# Fitting a nanobody to the helices of a DUF3509 protein

How do you grip a surface where oily and charged groups sit side by side? This site on a DUF3509 domain-containing protein is mostly helical, with alanines, a methionine and an isoleucine lying among arginines and acidic residues. A binder has to cover the nonpolar parts while leaving the charges either a partner or access to water.

Our binder is a nanobody. Each step makes one mutation in the parent sequence, meaning the best design so far, and is judged against it. Every structure and effect on binding here is a model's prediction, presumably a sensible guess, and none has been measured.

Target sequence: MSIQHRTQDAIRTLTAAFAPFDCLIQATRKGNFSFTIVDQHGVACHSERLYPEQYDDSGKMEEVINRVRKKTLAA

Starting nanobody: EVQLVESGGGLVQPGGSLTLSCAASGFTDNDYVVAWYRQAPGKKRELVAFISSSGFTYYMDSVKGRFTISRDNAKNSVYLQMNSLRAEDTAVYYCAALGDDGASLSWGQGTLVTVSS

Predicted structure:
């Protein structure tokens, strides 16, 4: 799989993981990118940079999703 | 264009099992994420589980160990095996898919699961 394909799959995965909150993607560069979770009131709840080493590893990807969901669900 | 059809809902006793199916059509390849959501009466729609195009699976804690999501790309279908069902699992279950446009979910119409003695 190309890095572009794996990056798009990671973006789709994050978008699904945090719906109905928005997942805004910024500053994509060679497979790494920033994502921002925005709540239903339009308030940015979390921003983080994600790298291929994280989203290509299912355990690391699960950890990222769990950690960010715990933070954003506390609001 | 893209269409999602859920099936497999019904009435089941606590401790019972059901398999939900989500048949997807209109995708040109297998590069889509499928998620199951549920909405109980008076509650907000909540994520249950999802499966990525690469096979990465994720489960909410409330269903982990009891539910299993899987996909069969040859049939363009995603399944949710629900075991050890509890009354709190009662909800309308929706499948949703995120594919080529990357920005919006396509939703099915939902299938009702009722867990009651």
């Amino acid at each position: 799989m190309s890095i572009q394909h794996r990056t798009q799959d990671a973006i789709r995965t994050l978008t699904a993981a945090f719906a109905p909150f928005d997942c805004l993607i910024q500053a994509t560069r060679k497979g790494n990118f920033s994502f921002t979770i925005v709540d239903q009131h339009g308030v940015a709840c979390h921003s983080e940079r994600l790298y291929p080493e994280q989203y290509d590893d299912s355990g690391k990807m699960e950890e990222v999703i769990n950690r960010v969901r715990k933070k954003t669900l506390a609001a | 264009e893209v269409q999602l059809v859920e099936s497999g809902g019904g009435l089941v006793q606590p401790g019972g099992s059901l398999t939900l199916s989500c048949a997807a059509s209109g995708f040109t390849d297998n590069d889509y994420v499928v998620a199951w959501y549920r909405q109980a009466p008076g509650k907000k729609r909540e994520l249950v589980a999802f499966i990525s195009s690469s096979g990465f699976t994720y489960y909410m804690d409330s269903v982990k160990g009891r539910f299993t999501i899987s996909r069969d790309n040859a049939k363009n279908s995603v399944y949710l095996q629900m075991n050890s069902l509890r009354a709190e699992d009662t909800a309308v279950y929706y499948c949703a898919a995120l594919g080529d446009d990357g920005a919006s979910l396509s939703w099915g119409q939902g299938t009702l699961v009722t867990v009651s003695s």

Residues are numbered sequentially along each chain, not by an antibody scheme.

## Step 1: D100S

Replacing Asp100 with serine in the binder's CDR3 loop gives a predicted gain. The aspartate has no steady partner, and the serine only grazes the target's Arg12. Elsewhere, the binder's Val33 and Leu47 pick up target Ala16 and Ala17, and its Tyr37 hydrogen-bonds to the target backbone at Ala19, although its Phe56 leaves Glu62. Removing the charge may help the nanobody settle against these alanines. D100S joins the parent sequence.

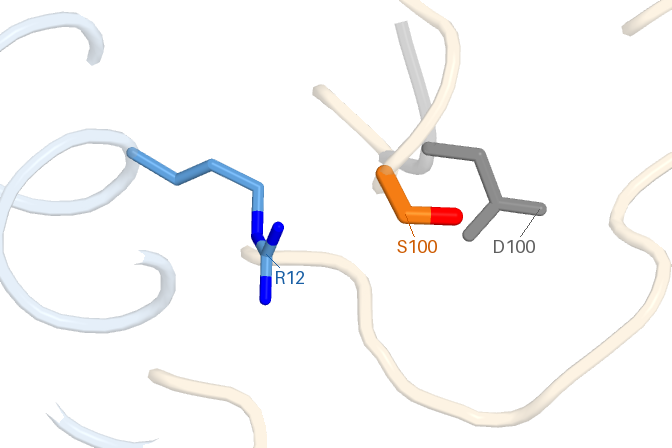
D100S beside target Arg12, with the old side chain in gray, the new one in orange and the target in blue. These views use one predicted model apiece and draw its polar contacts as dashes; a bond that most other predictions lack is treated as absent in the text.

## Step 2: L98F

With phenylalanine in place of CDR3's Leu98, predicted affinity is about the same. Leucine rests against the target's Arg12 and Thr15, while the ring trades Arg12 for Ala16 and Ala19. Hydrogen bonds from binder Tyr37 to target Ala19 and from binder Ser52 to target Asp9 disappear, perhaps offsetting the new packing. Leu98 stays.

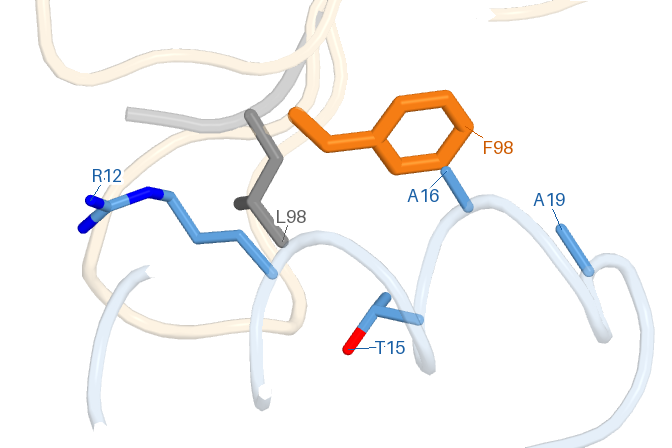
L98F with target Arg12, Thr15, Ala16 and Ala19.

## Step 3: S52R

Arginine in place of Ser52, in CDR2, comes out far behind in the prediction. The serine hydrogen-bonds to the target's Asp9. Arginine might seem a natural partner for that acid, but the variant cannot be placed on the target with confidence. A likely reason is that the long side chain has no room.

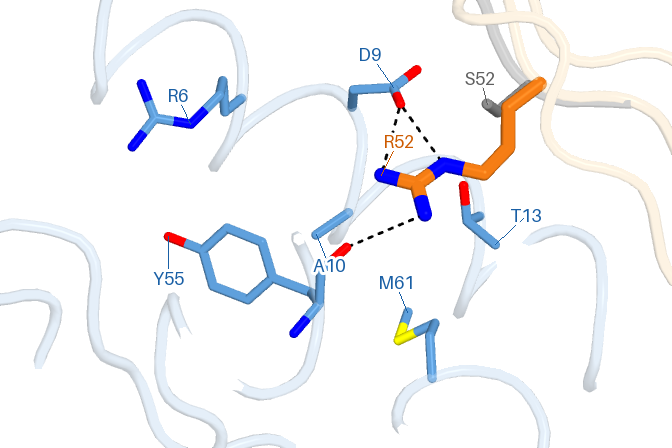
S52R among target residues including Asp9, Thr13 and Met61.

## Step 4: Y58F

Predicted affinity is higher when CDR2's Tyr58 becomes phenylalanine. The ring still lies against the target's Glu62, Ile65 and Asn66, but the hydrogen bond to Asn66 is gone, and binder Met60 gains contact with target Arg69. That bond may not have repaid the cost of taking the hydroxyl out of water. Y58F is carried forward with D100S.

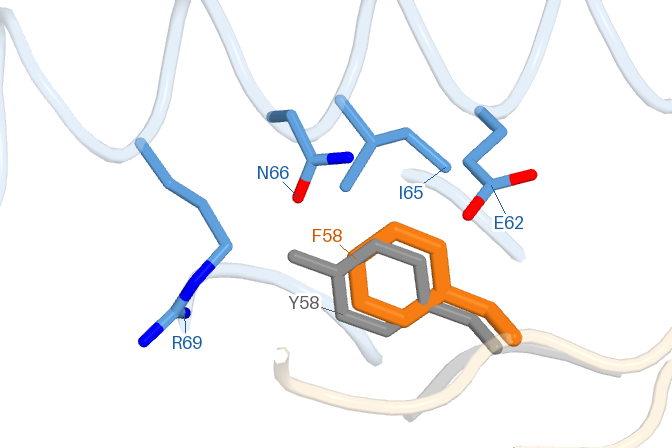
Y58F against target Glu62, Ile65, Asn66 and Arg69.

## Step 5: S53D

Changing CDR2's Ser53 to aspartate brings a large predicted loss. Serine hydrogen-bonds to the target's Asp9 through both backbone and side chain. Aspartate keeps the backbone bond and adds a salt bridge to target Arg12, but it also puts a negative charge next to Asp9. Repulsion and the missing side-chain bond probably outweigh the bridge.

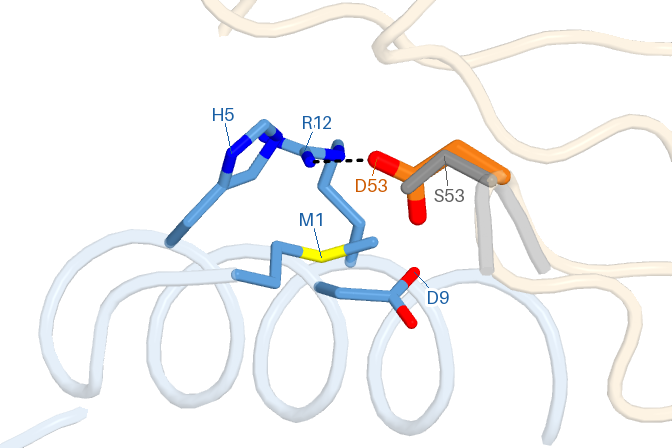
S53D near target His5, Asp9 and Arg12.

## Step 6: D31K

This mutation reverses a charge in CDR1, and the predicted effect is strongly negative. The binder's Asp31 touches the target's His5 and uses its backbone to hydrogen-bond to target Arg12. With lysine, no reliable complex emerges. A long, positive side chain may be a poor neighbor for that histidine and arginine.

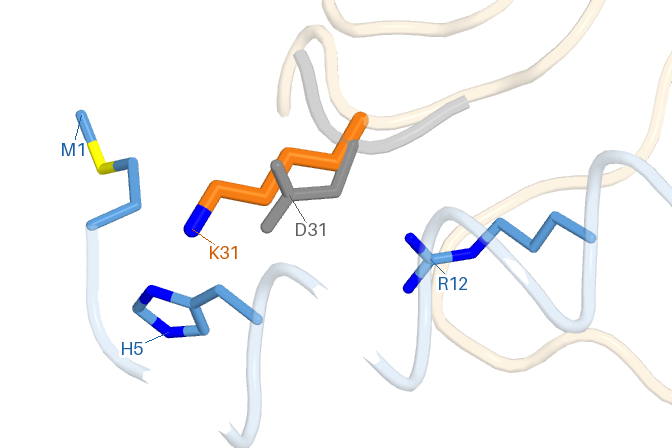
D31K with target Met1, His5 and Arg12.

## Step 7: L98Q

Glutamine at binder position 98 makes predicted affinity much lower. It keeps leucine's contact with target Thr15 but loses Arg12, while the binder's Val33 shifts from target Ala16 to Thr13. The two side chains are similar in size, which suggests that a polar amide is a poor substitute for leucine's hydrocarbon surface.

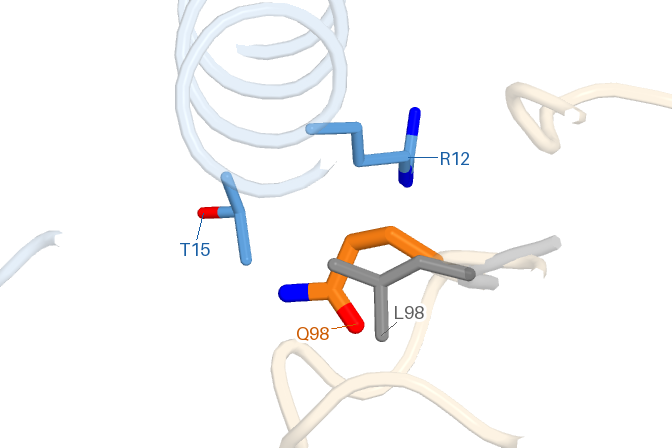
L98Q beside target Arg12 and Thr15.

## Step 8: F58I

Isoleucine in place of the binder's Phe58 comes out behind in the prediction. It still meets the target's Glu62 and Ile65, but exchanges Asn66 for Met61. Farther away, binder Val33, Tyr37 and Phe50 lose packing against the target's alanines, and binder Asp31 gains a salt bridge to Arg12 while nearing the like charge of Asp9. The flat ring seems to seat the whole interface better than a branched chain does.

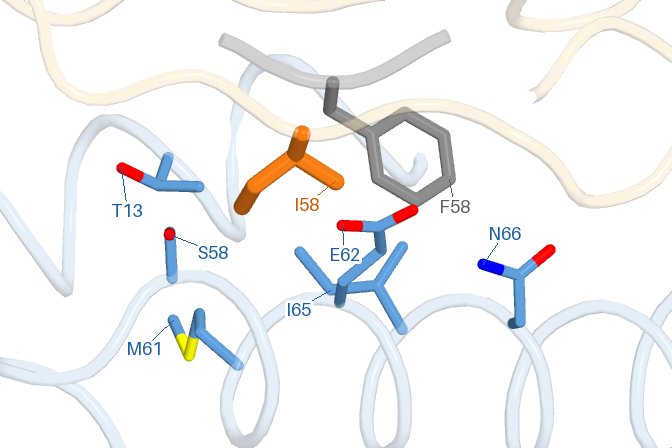
F58I among target residues including Met61, Glu62, Ile65 and Asn66.

## Step 9: L98Y

Turning the binder's Leu98 into tyrosine produces a large predicted loss. The ring touches target Thr15 and Ala16 and gives up Arg12. Despite some new packing elsewhere, binder Leu105 loses target Ala16, and binder Tyr37 loses its bond to Ala19. Since phenylalanine was tolerated in an earlier parent sequence, the hydroxyl is a likelier culprit than the ring.

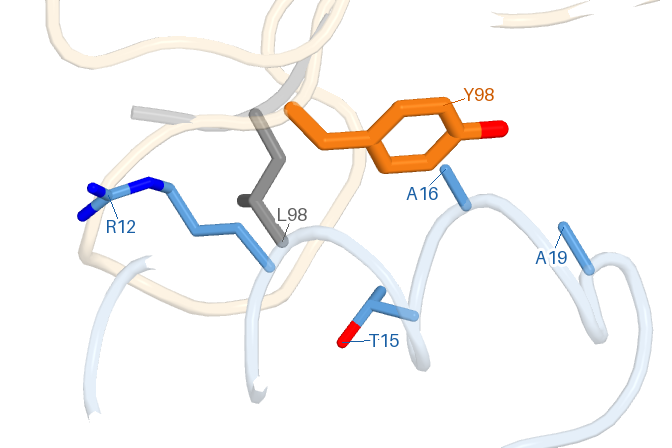
L98Y with target Arg12, Thr15, Ala16 and Ala19.

## Step 10: G99S

Predicted affinity is far lower with serine replacing Gly99 in CDR3. The glycine makes only glancing contact with the target's Arg12, and the variant has no dependable placement, so contacts explain little. Glycine may allow a backbone bend or a close approach that even serine prevents.

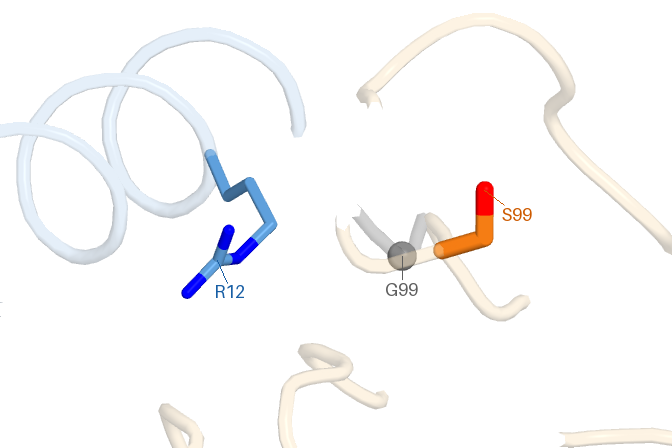
G99S next to target Arg12.

## Step 11: F56V

Shrinking CDR2's Phe56 to valine has a strongly negative predicted effect. The ring spans the target's Thr13, Ser58 and Met61, linking helical segments that are far apart in sequence. Valine is probably too short to do that, and the prediction no longer settles on a convincing complex.

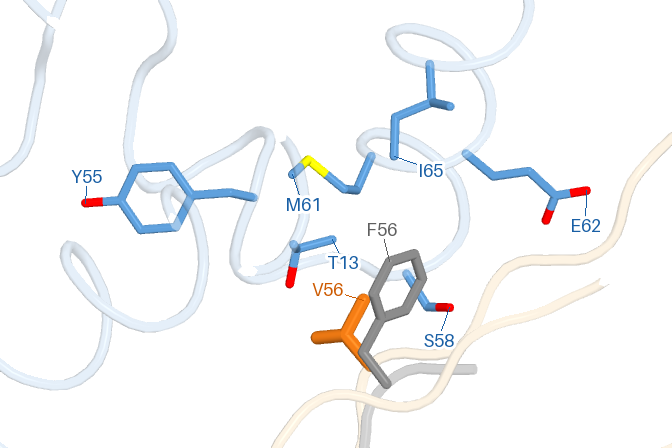
F56V among target residues including Thr13, Ser58 and Met61.

## Step 12: S100D

Putting aspartate back at binder position 100, now with Phe58 present, leaves the design far behind in the prediction. This time the acid forms a salt bridge with target Arg12, which also bonds to the backbone of binder Gly99. But the binder's Val33 loses target Ala16, its Tyr37 loses the bond to Ala19, and its Leu47 leaves Arg69. The first two of those contacts appeared in step 1, suggesting that the fit over the alanines is worth more than this charge pair.

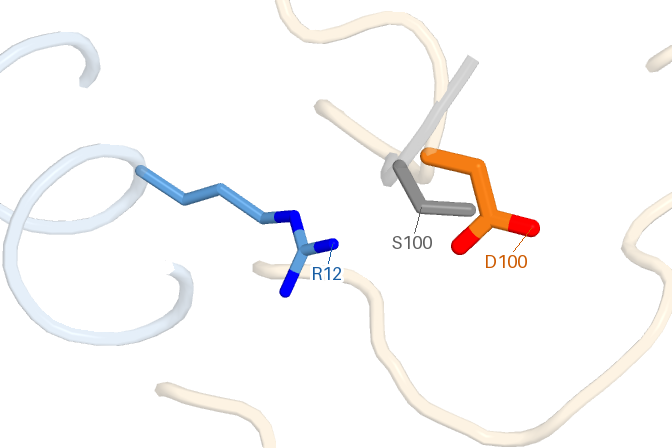
S100D beside target Arg12.

## Step 13: S53R

Arginine at the binder's Ser53 gives much lower predicted affinity. The paired hydrogen bonds to target Asp9 give way to a complex too uncertain to interpret. Both charges have now fared badly here, so serine's short reach and bonding geometry probably matter more than attraction to the acid.

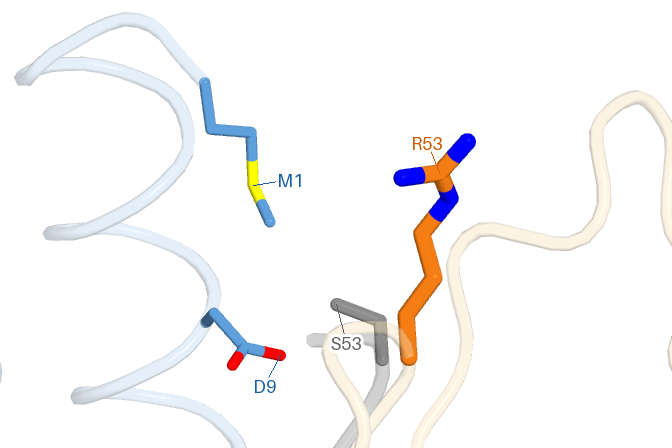
S53R with target Met1 and Asp9.

## Step 14: S100L

A large predicted loss follows when CDR3's Ser100 becomes leucine. Serine only brushes the target's Arg12, yet the leucine variant finds no well-defined position on the target. Lacking a charge is evidently not enough, and this spot may also need something small or comfortable in water.

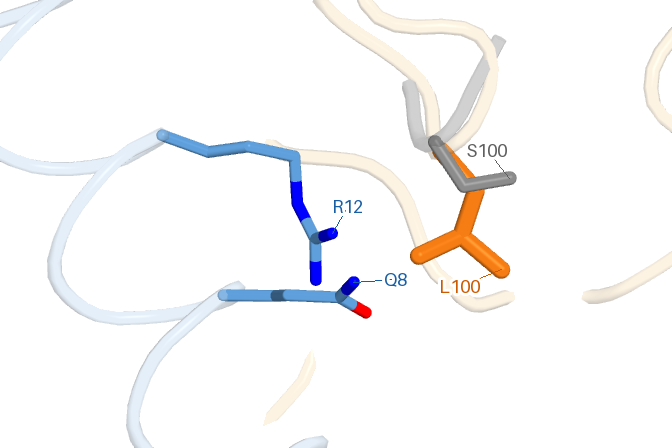
S100L near target Gln8 and Arg12.

## Step 15: F56Y

Adding a hydroxyl to the binder's Phe56 makes predicted affinity much lower. The nanobody docks differently, with Tyr56 against the target's Gln8 and Ile11 instead of Thr13, Ser58 and Met61. The ring's original niche may offer neither room nor a partner for a polar tip.

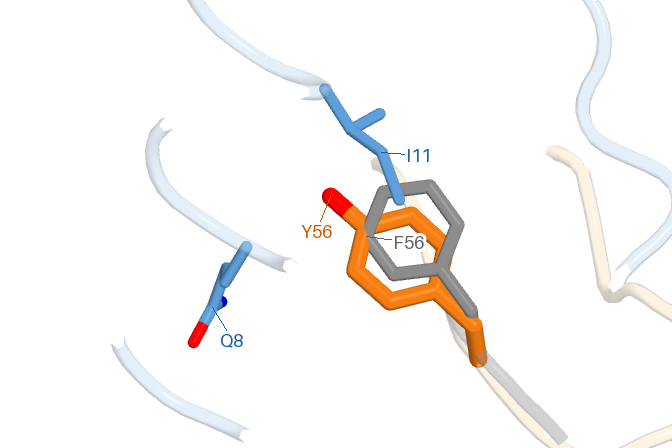
F56Y with target Gln8 and Ile11, the old binder laid onto the new pose.

## Step 16: D31L

Leucine in place of CDR1's Asp31 comes out far behind in the prediction. Where aspartate engages the target's His5 and Arg12, leucine yields no trustworthy arrangement. Taken with D31K, this points to the loss of a short, acidic side chain as the problem, beyond any repulsion from lysine.

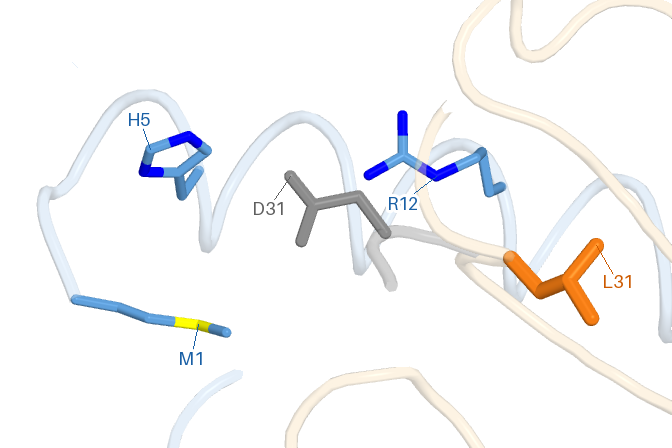
D31L with target Met1, His5 and Arg12, the variant laid onto the earlier design's pose.

## Step 17: S53L

The predicted effect of leucine at binder position 53 is strongly negative. Its side chain cannot replace serine's hydrogen bond to target Asp9, and the nanobody's placement becomes uncertain. All three replacements tried here are larger than serine and lack its hydroxyl, so either feature could be responsible.

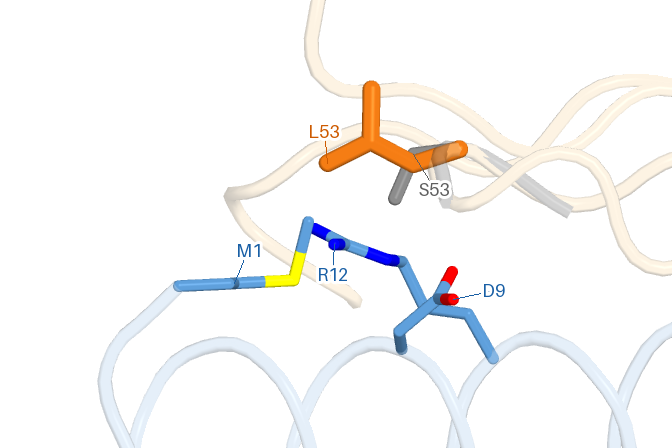
S53L near target Met1, Asp9 and Arg12.

## Step 18: F50Y

Swapping CDR2's Phe50 for tyrosine causes a large predicted loss. Phenylalanine sits on a mostly nonpolar patch formed by the target's Thr13, Ala17 and Ile65. The variant adopts another orientation, in which Tyr50 meets target Leu24 and Ile25 and hydrogen-bonds to the latter's backbone. As at position 56, the original site probably accommodates a hydroxyl poorly.

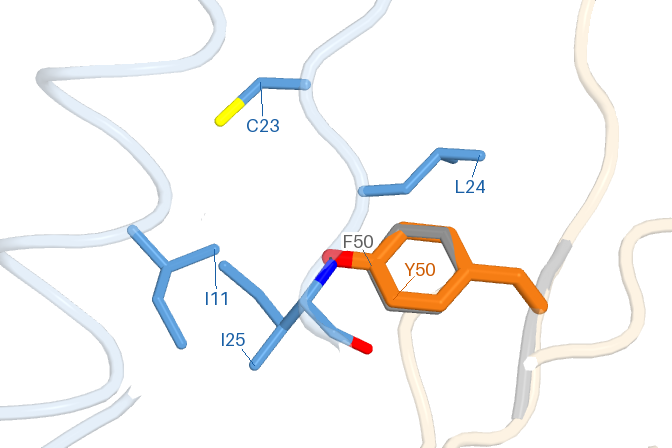
F50Y with target Ile11, Cys23, Leu24 and Ile25, the old binder laid onto the new pose.

## Step 19: D101S

Serine in place of CDR3's Asp101 comes out ahead in the prediction. Neither residue makes lasting contact with the target, and binder Ser52 loses its hydrogen bond to target Asp9, so the contacts do not explain the gain. A change in the loop's shape or charge is one possibility. D101S is kept.

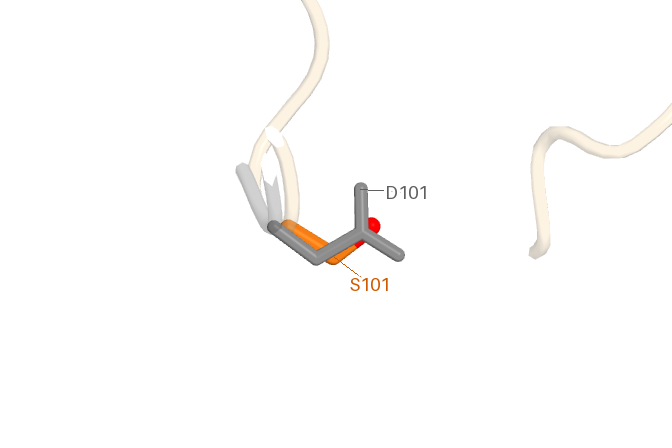
D101S, with no target residue close enough to be drawn.

## What this target wants from a binder

The best design is Y58F+D100S+D101S. Its predicted affinity is far higher than that of the starting nanobody, and its interface is modelled with confidence.

Final nanobody: EVQLVESGGGLVQPGGSLTLSCAASGFTDNDYVVAWYRQAPGKKRELVAFISSSGFTFYMDSVKGRFTISRDNAKNSVYLQMNSLRAEDTAVYYCAALGSSGASLSWGQGTLVTVSS

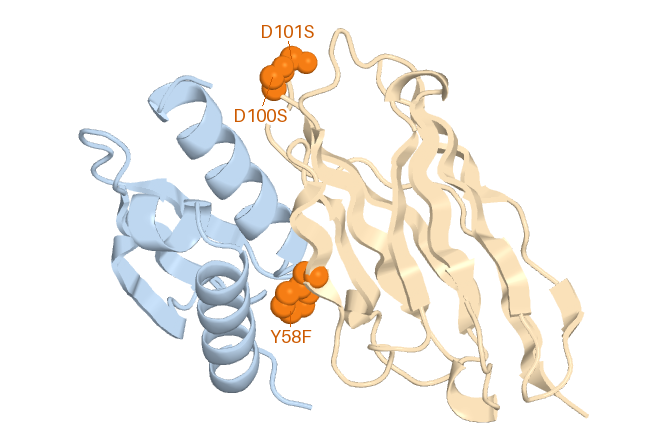
The final complex, with the target in pale blue, the binder in pale orange and the side chains that differ from the start as orange spheres.

The predictions favor phenylalanines at binder positions 50, 56 and 58, covering the target's surface around Thr13, Ala17, Met61 and Ile65. Tyrosine does worse at all three, as do the branched side chains tried at 56 and 58. Alongside them, the binder's Val33, Tyr37, Leu105 and Trp107 cover target Ala16 and Ala19, though these four positions were not varied. Binder position 98 suits a nonpolar residue, either leucine or phenylalanine.

For the polar part of the site, the predictions favor short side chains: binder Ser53, which joins Ser54 in bonding to target Asp9, serine rather than arginine at 52, and binder Asp31 beside target His5. CDR3 does best with small, uncharged residues, namely Gly99, Ser100 and Ser101.

On this evidence, avoid hydroxyls on the packing phenylalanines, bulk or negative charge against the target's Asp9, and acids added just to pair with its Arg12. Every variant that gains a salt bridge to that arginine comes out behind in the prediction.